# Reading side-chain replacements in an antibody Fv against a MoaF-like protein

The target was a MoaF-like domain-containing protein from Hyphomicrobiales, possibly just one domain of it.

Target sequence: MTKHCLPVGLEIDVSYPNFHVSLSLLSASLLQFEIKEGPFARTEIVVIEVLPLGNGVFIMSWREKDGATVTNVQDYDRGLVYSFATLPMDSSCE

Starting Fv, with heavy (HC) and light (LC) chains each numbered sequentially: VH: EVQLVESGGGLVQPGGSLRLSCAASGFSLDTRSIHWVRQAPGKGLEWVASIFATLGLISYADSVKGRFTISADTSKNTAYLQMNSLRAEDTAVYYCARQGKFRLTPGRNSISLDYWGQGTLVTVSS VL: DIQMTQSPSSLSASVGDRVTITCRASQSTYSYVAWYQQKPGKAPKLLIYSDTTLQSGVPSRFSGSRSGTDFTLTISSLQPEDFATYYCQQSNSYSPRLTFGQGTKVEIK

Folding the sequences together gives this model.
Amino acid sequence: MTKHCLPVGLEIDVSYPNFHVSLSLLSASLLQFEIKEGPFARTEIVVIEVLPLGNGVFIMSWREKDGATVTNVQDYDRGLVYSFATLPMDSSCE
Amino acid sequence: EVQLVESGGGLVQPGGSLRLSCAASGFSLDTRSIHWVRQAPGKGLEWVASIFATLGLISYADSVKGRFTISADTSKNTAYLQMNSLRAEDTAVYYCARQGKFRLTPGRNSISLDYWGQGTLVTVSS
Amino acid sequence: DIQMTQSPSSLSASVGDRVTITCRASQSTYSYVAWYQQKPGKAPKLLIYSDTTLQSGVPSRFSGSRSGTDFTLTISSLQPEDFATYYCQQSNSYSPRLTFGQGTKVEIK
Repeated sequence: MTKHCLPVGLEIDVSYPNFHVSLSLLSASLLQFEIKEGPFARTEIVVIEVLPLGNGVFIMSWREKDGATVTNVQDYDRGLVYSFATLPMDSSCE
Repeated sequence: EVQLVESGGGLVQPGGSLRLSCAASGFSLDTRSIHWVRQAPGKGLEWVASIFATLGLISYADSVKGRFTISADTSKNTAYLQMNSLRAEDTAVYYCARQGKFRLTPGRNSISLDYWGQGTLVTVSS
Repeated sequence: DIQMTQSPSSLSASVGDRVTITCRASQSTYSYVAWYQQKPGKAPKLLIYSDTTLQSGVPSRFSGSRSGTDFTLTISSLQPEDFATYYCQQSNSYSPRLTFGQGTKVEIK
């Protein structure tokens, strides 16, 4: 039962087909993300929940200010991410 | 300002042992993986091992598995390669290299080595 | 096991020439490719990562591309300082093992 936590100060670039996001782990429960360009360009600090799955795999989830929810399965051993997001309903927020 | 400095190379007889060190500065091993890559004289690059100490992630090339041990002391910002049961084919310049920022992508990974030390020569000879 | 085969093994070219180096994976890959330059007596230097992205400080005459299992490094106008050996590299999707091509030596003629 090995306990591994993501290190504070960890910086990650996440590339999606339509945009790039920079993530910075500010504490065990706070994540800053930055989208540098495009109509959604912004910086936001979110409260995260993190569940370690072992072997460098983590589930990280958060809610964004606009009501979007994000859940990532992050595999630091292979360098992969799998992402699921629910966007705000009829959301006028972006 | 990112620097990686290898040390501990030298001449050793077959079956002997050496311990290489990789002292890092300008960044923290807490948040980055370190790789060892070797190059035999006149040959190409061969990946040897990697460590992300904070997450307990360690991998080895098949050619060294069971003989080499990678480790790190994050309080000293230093990675190590313990090489046991050395063979003539282990003769090489050994580089340590920093993995670039984690670039997480759906379905494909992107692993690259963005900074390299200047290497330390290990010669295994009778 | 994924093997990376570079071609050609060596080439000679004149300053100003367009140079193309190809790296072929033995099977479909789940990783992006990186390219490195190594000058004699020096450590390798990262040129391109994620198939096509230039590392900071790398001249724009270098470019990378991908078509299926073929990966290409192009130098659009060869300069005297580009004399070096070039390596492609990818990782195994099942584990964080890196695989380098065997290298391509570029000589300025």

All structures and outcomes here were computed, and none was checked by experiment.

## 1. HC L55N/G107F/I111W

With HC L55N/G107F/I111W, the binder was predicted to grip the target far more loosely than the starting design did. The candidate could not be placed reliably, so only the old contacts offered clues. HC L55, in CDR-H2, had rested against target L6, F58 and Y76, a greasy patch that a polar asparagine would probably suit poorly. In CDR-H3, HC G107 had only grazed target L80 and Y82, and HC I111 had no consistent contact. Bulky rings there could also have disturbed the loop, so no single replacement could be blamed.

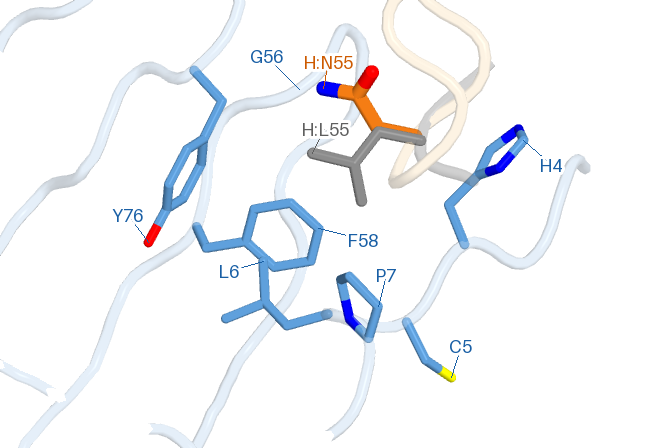
HC L55N laid onto the earlier design's pose, with the old side chain gray, the new one orange and target residues, including L6, F58 and Y76, blue. Each close-up shows one of several predicted models, with close polar atoms joined by dashes; a bond that most other predictions lack is treated as absent in the text.

## 2. HC L104F

For HC L104F, predicted affinity stayed about level with the starting design. HC L104, in CDR-H3, lay among target I12, Q74, Y76, G79, L80 and V81, while its backbone hydrogen-bonded to the backbone of target D13 and S15. Phenylalanine kept those bonds and traded target Q74 for V14, and LC P96 lost touch with target D77. This mostly hydrophobic pocket apparently accepted a larger nonpolar group without rewarding it, and leucine stayed.

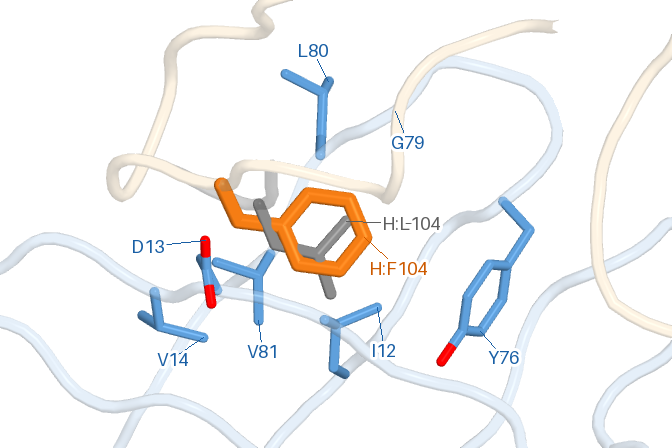
HC L104F among target I12, V14, Y76, L80 and V81.

## 3. HC K101R/G107R

In the HC K101R/G107R candidate, modelled binding was stronger than in the starting design. HC K101 in CDR-H3 had formed salt bridges with target E11 and D13, and arginine preserved them. Its broad, positively charged guanidinium group is a natural partner for neighbouring carboxylates. HC R107 merely brushed target L80.

The new contacts arose elsewhere: HC R103 settled against target D13 and hydrogen-bonded to target S15, and LC Y94 met target R78. The loop may have become better seated, though the credit could not be divided. Both replacements were carried forward.

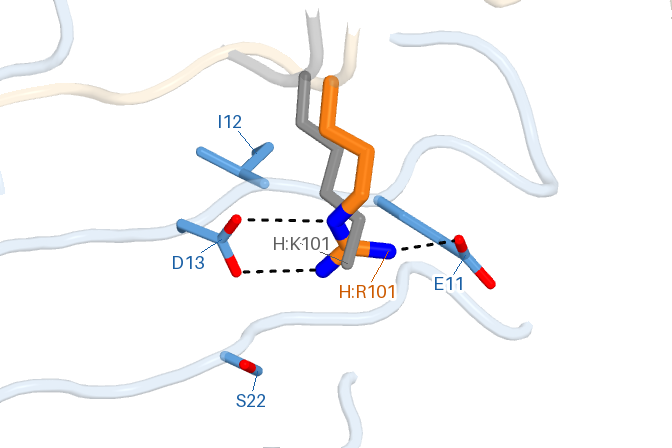
HC K101R beside target E11, I12 and D13.

## 4. HC D30S/T31V/S110D

HC D30S/T31V/S110D improved predicted affinity over the best design so far. In CDR-H1, HC V31 covered target P7, G9 and L10, just as threonine had. Valine has nearly the same shape with a methyl in place of the hydroxyl, which plausibly suited this nonpolar stretch. HC position 30 still only skimmed target P7, and HC position 110 in CDR-H3 remained without a steady partner. The contacts did not show which replacement mattered, and all three were kept.

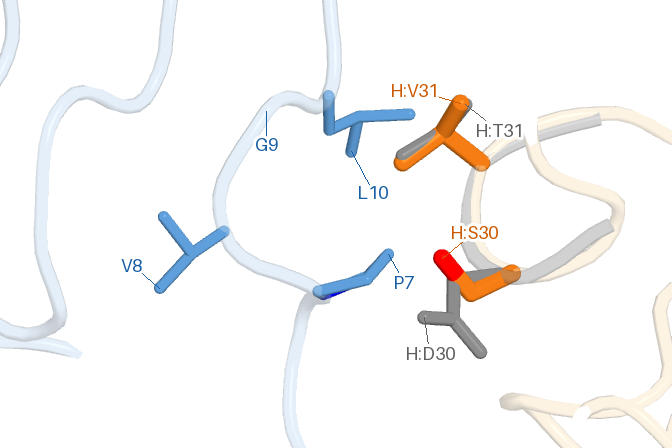
HC T31V and D30S near target P7, V8, G9 and L10.

## 5. HC S30D/F102V/P106Y

Once HC S30D/F102V/P106Y was made, the binder was expected to hold on about as tightly as the best design so far. In CDR-H3, HC V102 retained phenylalanine's backbone hydrogen bond to target D13 and its contact with target Y76, and also touched target I12. HC Y106 gave up proline's contact with target Y16 but gained a backbone hydrogen bond to target S15. HC position 30 stayed peripheral. Either each change was mild or their effects cancelled, and none was adopted.

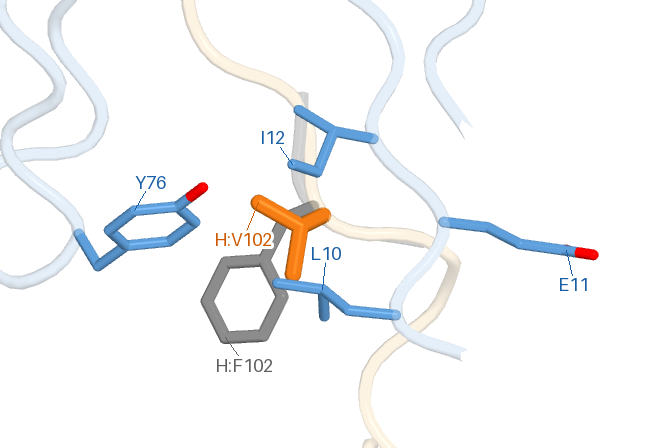
HC F102V with target L10, E11, I12 and Y76.

## 6. HC L104Y

For HC L104Y, computed affinity fell steeply relative to the best design so far. Tyrosine occupied much the same pocket as leucine, losing target Q74, adding target L80 and keeping the backbone bonds to target D13 and S15. Next door, however, HC T105 lost the backbone hydrogen bonds that it had by then formed with target G79 and V81. A new contact between HC N109 and target G79 did not compensate.

Phenylalanine had been tolerated here, albeit in an earlier design, so the hydroxyl was the likely problem. Fitting a polar tip into a greasy pocket may have pushed the adjoining backbone out of position. Leucine was retained.

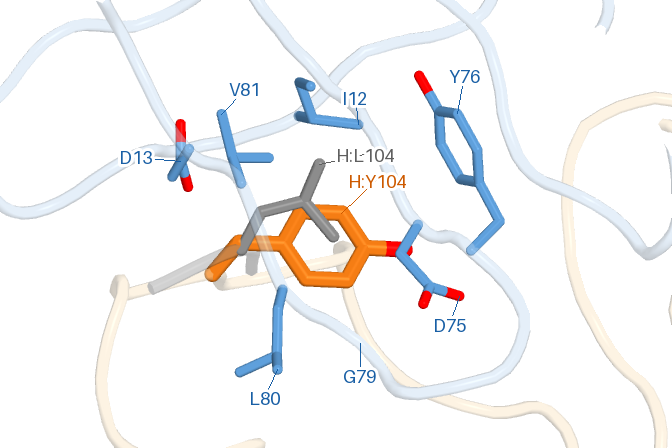
HC L104Y among target I12, Y76, G79, L80 and V81.

## 7. HC F52L/T105I

In the HC F52L/T105I candidate, predicted binding was much weaker than in the best design so far. HC F52 in CDR-H2 had lightly touched target P7 and L10, and leucine no longer did so consistently. HC I105 kept the backbone hydrogen bond to target G79 but lost the one to V81, while HC P106 shifted from target Y16 to V81. That suggested a displaced CDR-H3, although this pairing alone could not separate the two effects. Both replacements were dropped.

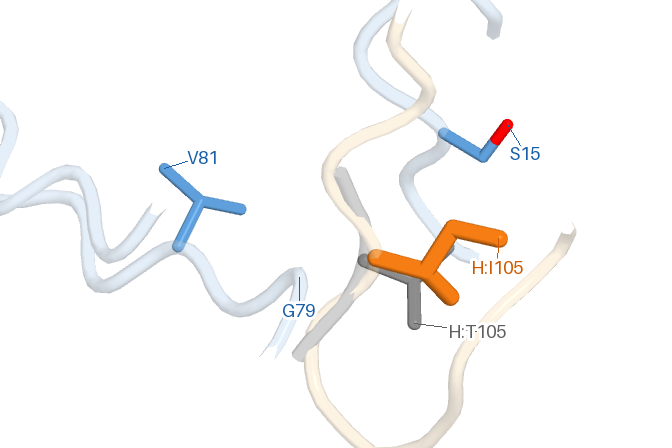
HC T105I near target S15, G79 and V81.

## 8. HC T54L/G56S

HC T54L/G56S reduced predicted affinity compared with the best design so far. In CDR-H2, HC T54 had leaned on target P7 and made a hydrogen bond involving backbone with target H4. Leucine kept only the P7 contact, and HC S56 lost glycine's faint touch on target H4. The lost bond was one plausible cause. Another was strain, since glycine permits turn geometries that serine finds costly. Neither replacement was kept.

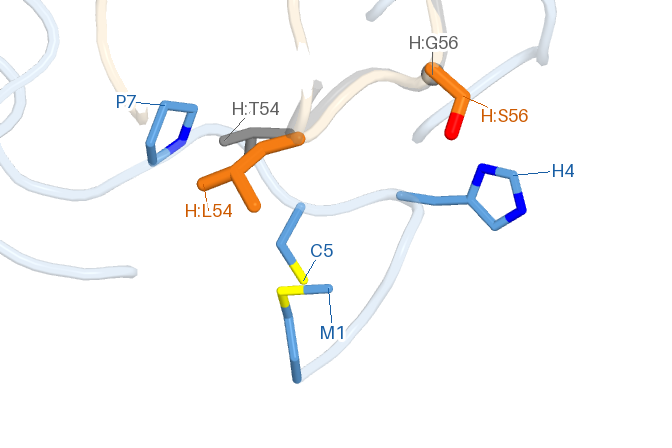
HC T54L and G56S beside target M1, H4, C5 and P7.

## 9. HC V31T/L104F and LC Y94G

With HC V31T/L104F and LC Y94G, the modelled grip was looser than that of the best design so far. HC T31 touched the same target residues as valine. HC F104 reached more of the pocket, adding target V14, D75 and L80, though HC P106 lost target Y16. In CDR-L3, removing the LC Y94 ring erased its contacts with target R78 and L80.

Since HC L104F had earlier been neutral alone, suspicion fell more on the missing tyrosine or the restored hydroxyl at HC position 31. The candidate was set aside.

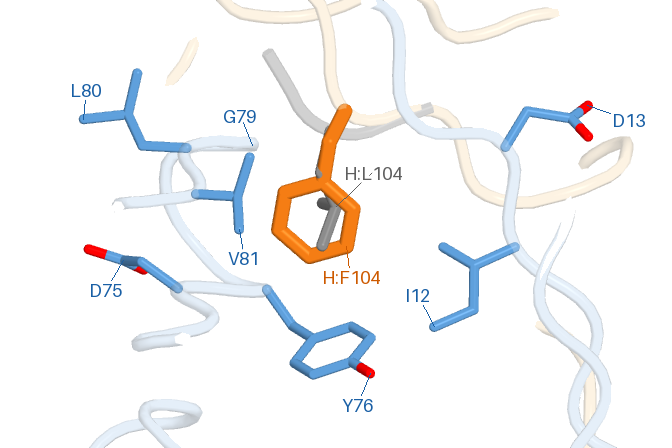
HC L104F surrounded by target I12, D75, Y76, L80 and V81.

## 10. HC V31A/R101P

For HC V31A/R101P, predicted affinity dropped far below that of the best design so far. HC A31 was left with only glancing contact with target P7, G9 and L10. HC P101, being uncharged, lost the salt bridges to target E11 and D13. HC F52 moved against target P7 and HC F102 gained a backbone hydrogen bond to target E11, but these apparently could not offset losing nonpolar coverage and charge pairing together. Both replacements were discarded.

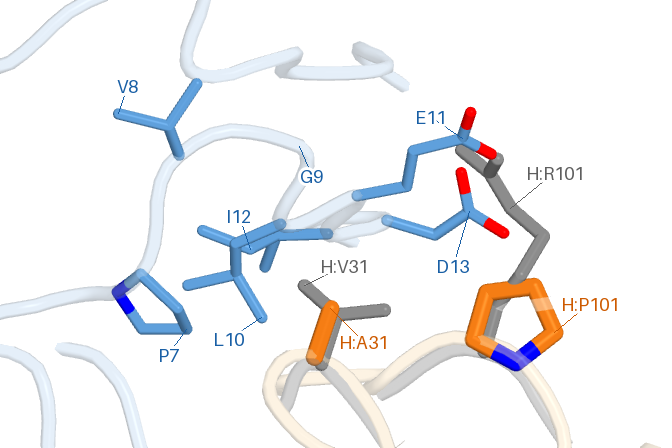
HC V31A and R101P along target P7, G9, L10, E11 and D13.

## 11. HC G100R

In the HC G100R candidate, computed binding was stronger than in the best design so far. Neither glycine nor arginine at this CDR-H3 position made a lasting target contact. Nearby, though, HC R101 gained a hydrogen bond to the backbone of target I12, and HC R103 drew against target S15. The benefit therefore looked indirect: replacing a flexible glycine may have steadied the loop, or the extra positive charge may have complemented target E11 and D13 from a distance. HC G100R was carried forward.

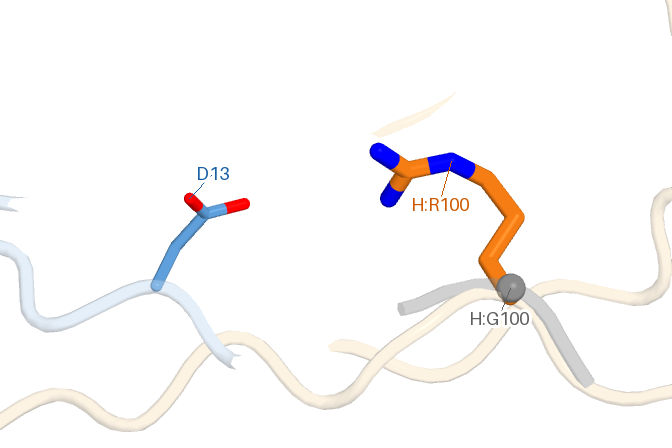
HC G100R with target D13.

## 12. HC S30K

HC S30K left predicted affinity essentially unaltered from the best design so far. Lysine, like serine, made only marginal contact with target P7. This position at the rim seemed to offer a charged side chain nothing to pair with, and serine stayed.

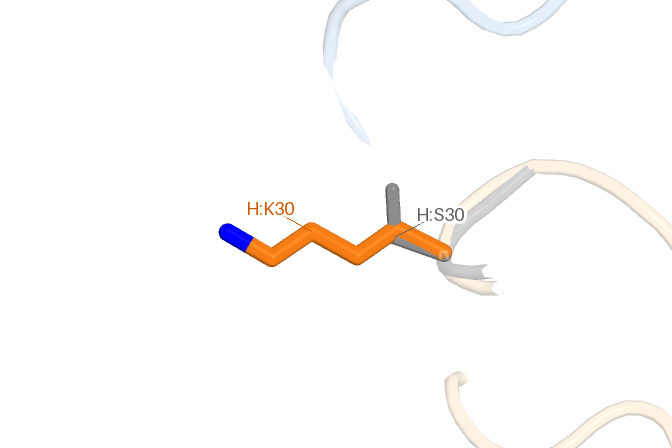
HC S30K, with no target residue close enough to be drawn.

## 13. HC T105I

With HC T105I alone, the binder was predicted to grip far more loosely than the best design so far. As in candidate 7, the backbone hydrogen bond to target V81 disappeared, the one to target G79 survived, and HC P106 moved against target V81. This replacement could thus have accounted for that earlier drop by itself. Threonine and isoleucine are both beta-branched, so threonine's hydroxyl or smaller size probably helped align the backbone. Threonine was retained.

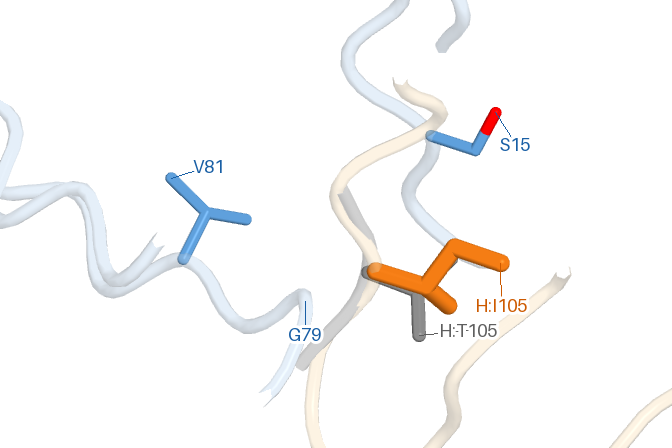
HC T105I alongside target S15, G79 and V81.

## 14. HC L57Y/N109D

For HC L57Y/N109D, expected affinity fell sharply relative to the best design so far, and no dependable binding orientation emerged. HC L57 in CDR-H2 had nestled against target N55, G56, Y76 and D77, where tyrosine may have been too bulky. HC N109 in CDR-H3 had only brushed target R78 and G79, and aspartate would have added negative charge in the vicinity of target D77 as well as R78. The cause remained unresolved, and neither replacement was kept.

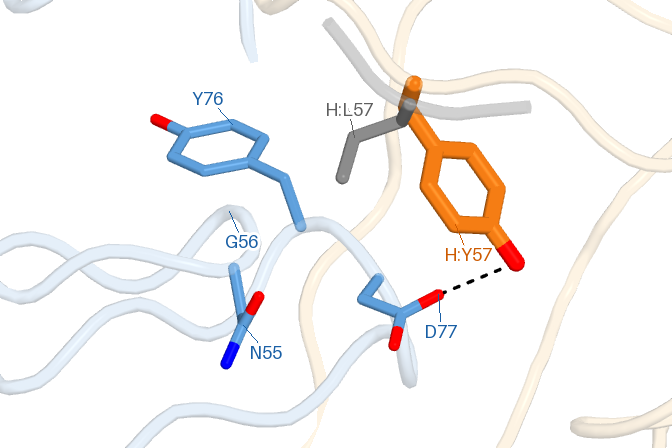
HC L57Y with target N55, G56, Y76 and D77.

## 15. HC F102A/R103I/T105V

In the HC F102A/R103I/T105V candidate, modelled binding was much weaker than in the best design so far. HC A102 kept its backbone bond to target D13 but no longer reached target I12 or Y76. HC I103 still touched target D13 but lost arginine's hydrogen bond to S15, and HC R101 lost its bond to target I12.

HC V105 touched target S15 and, like isoleucine, failed to hold the backbone bond to target V81. Because valine matches threonine in size, this hinted that the hydroxyl mattered, though the accompanying changes prevented a clean test. None was adopted.

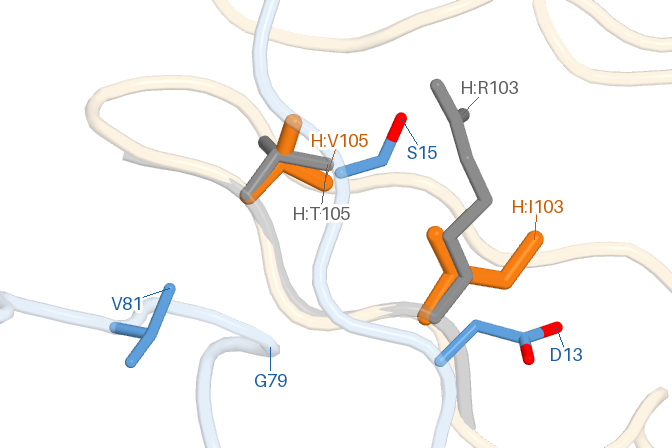
HC T105V and R103I near target D13, S15, G79 and V81.

## The best design and what the target favored

Candidate 11 was the best overall, carrying HC D30S/T31V/G100R/K101R/G107R/S110D with an unchanged LC. Its interface was modelled with confidence, and its predicted binding was far stronger than that of the starting design.

Final sequence: VH: EVQLVESGGGLVQPGGSLRLSCAASGFSLSVRSIHWVRQAPGKGLEWVASIFATLGLISYADSVKGRFTISADTSKNTAYLQMNSLRAEDTAVYYCARQRRFRLTPRRNDISLDYWGQGTLVTVSS VL: DIQMTQSPSSLSASVGDRVTITCRASQSTYSYVAWYQQKPGKAPKLLIYSDTTLQSGVPSRFSGSRSGTDFTLTISSLQPEDFATYYCQQSNSYSPRLTFGQGTKVEIK

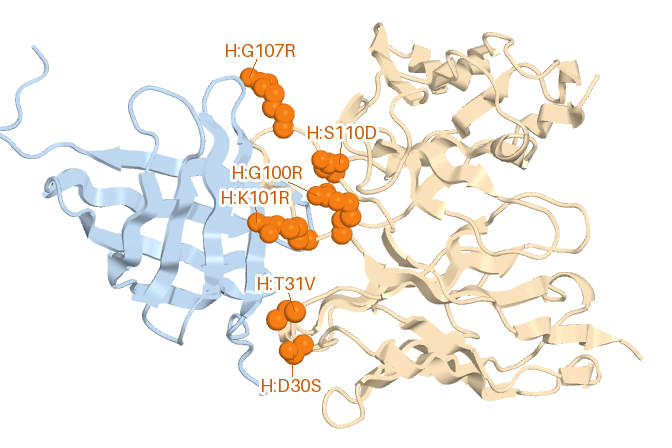
The whole final complex, with the target pale blue, the binder pale orange and side chains that differ from the start as orange spheres.

The predictions favored a CDR-H3 whose backbone paired with target strands, through HC F102 and L104 to target D13 and S15, and through HC T105 to target G79 and V81. That arrangement fared best with threonine at HC position 105, leucine or phenylalanine at 104, and a nonpolar side chain at 102 large enough to reach target Y76. Arginines at HC positions 101 and 103 suited the polar stretch of target E11, D13 and S15, with HC R100 apparently helping indirectly.

Around this core, the preferred designs had compact hydrophobic side chains: HC V31 on target P7, G9 and L10, and HC L55 and L57 around target Y76. They also kept HC T54 and G56 in the CDR-H2 turn and LC Y94 against target R78 and L80, though all of these were tested only in combinations. HC position 30 was permissive.

The clearest things to avoid were tyrosine at HC position 104 and isoleucine at 105, each predicted to be very costly alone and each breaking backbone pairing with target V81. Combinations that removed the charge at HC position 101, shrank nonpolar contacts, or made HC L55 polar or HC L57 bulky were also disfavored.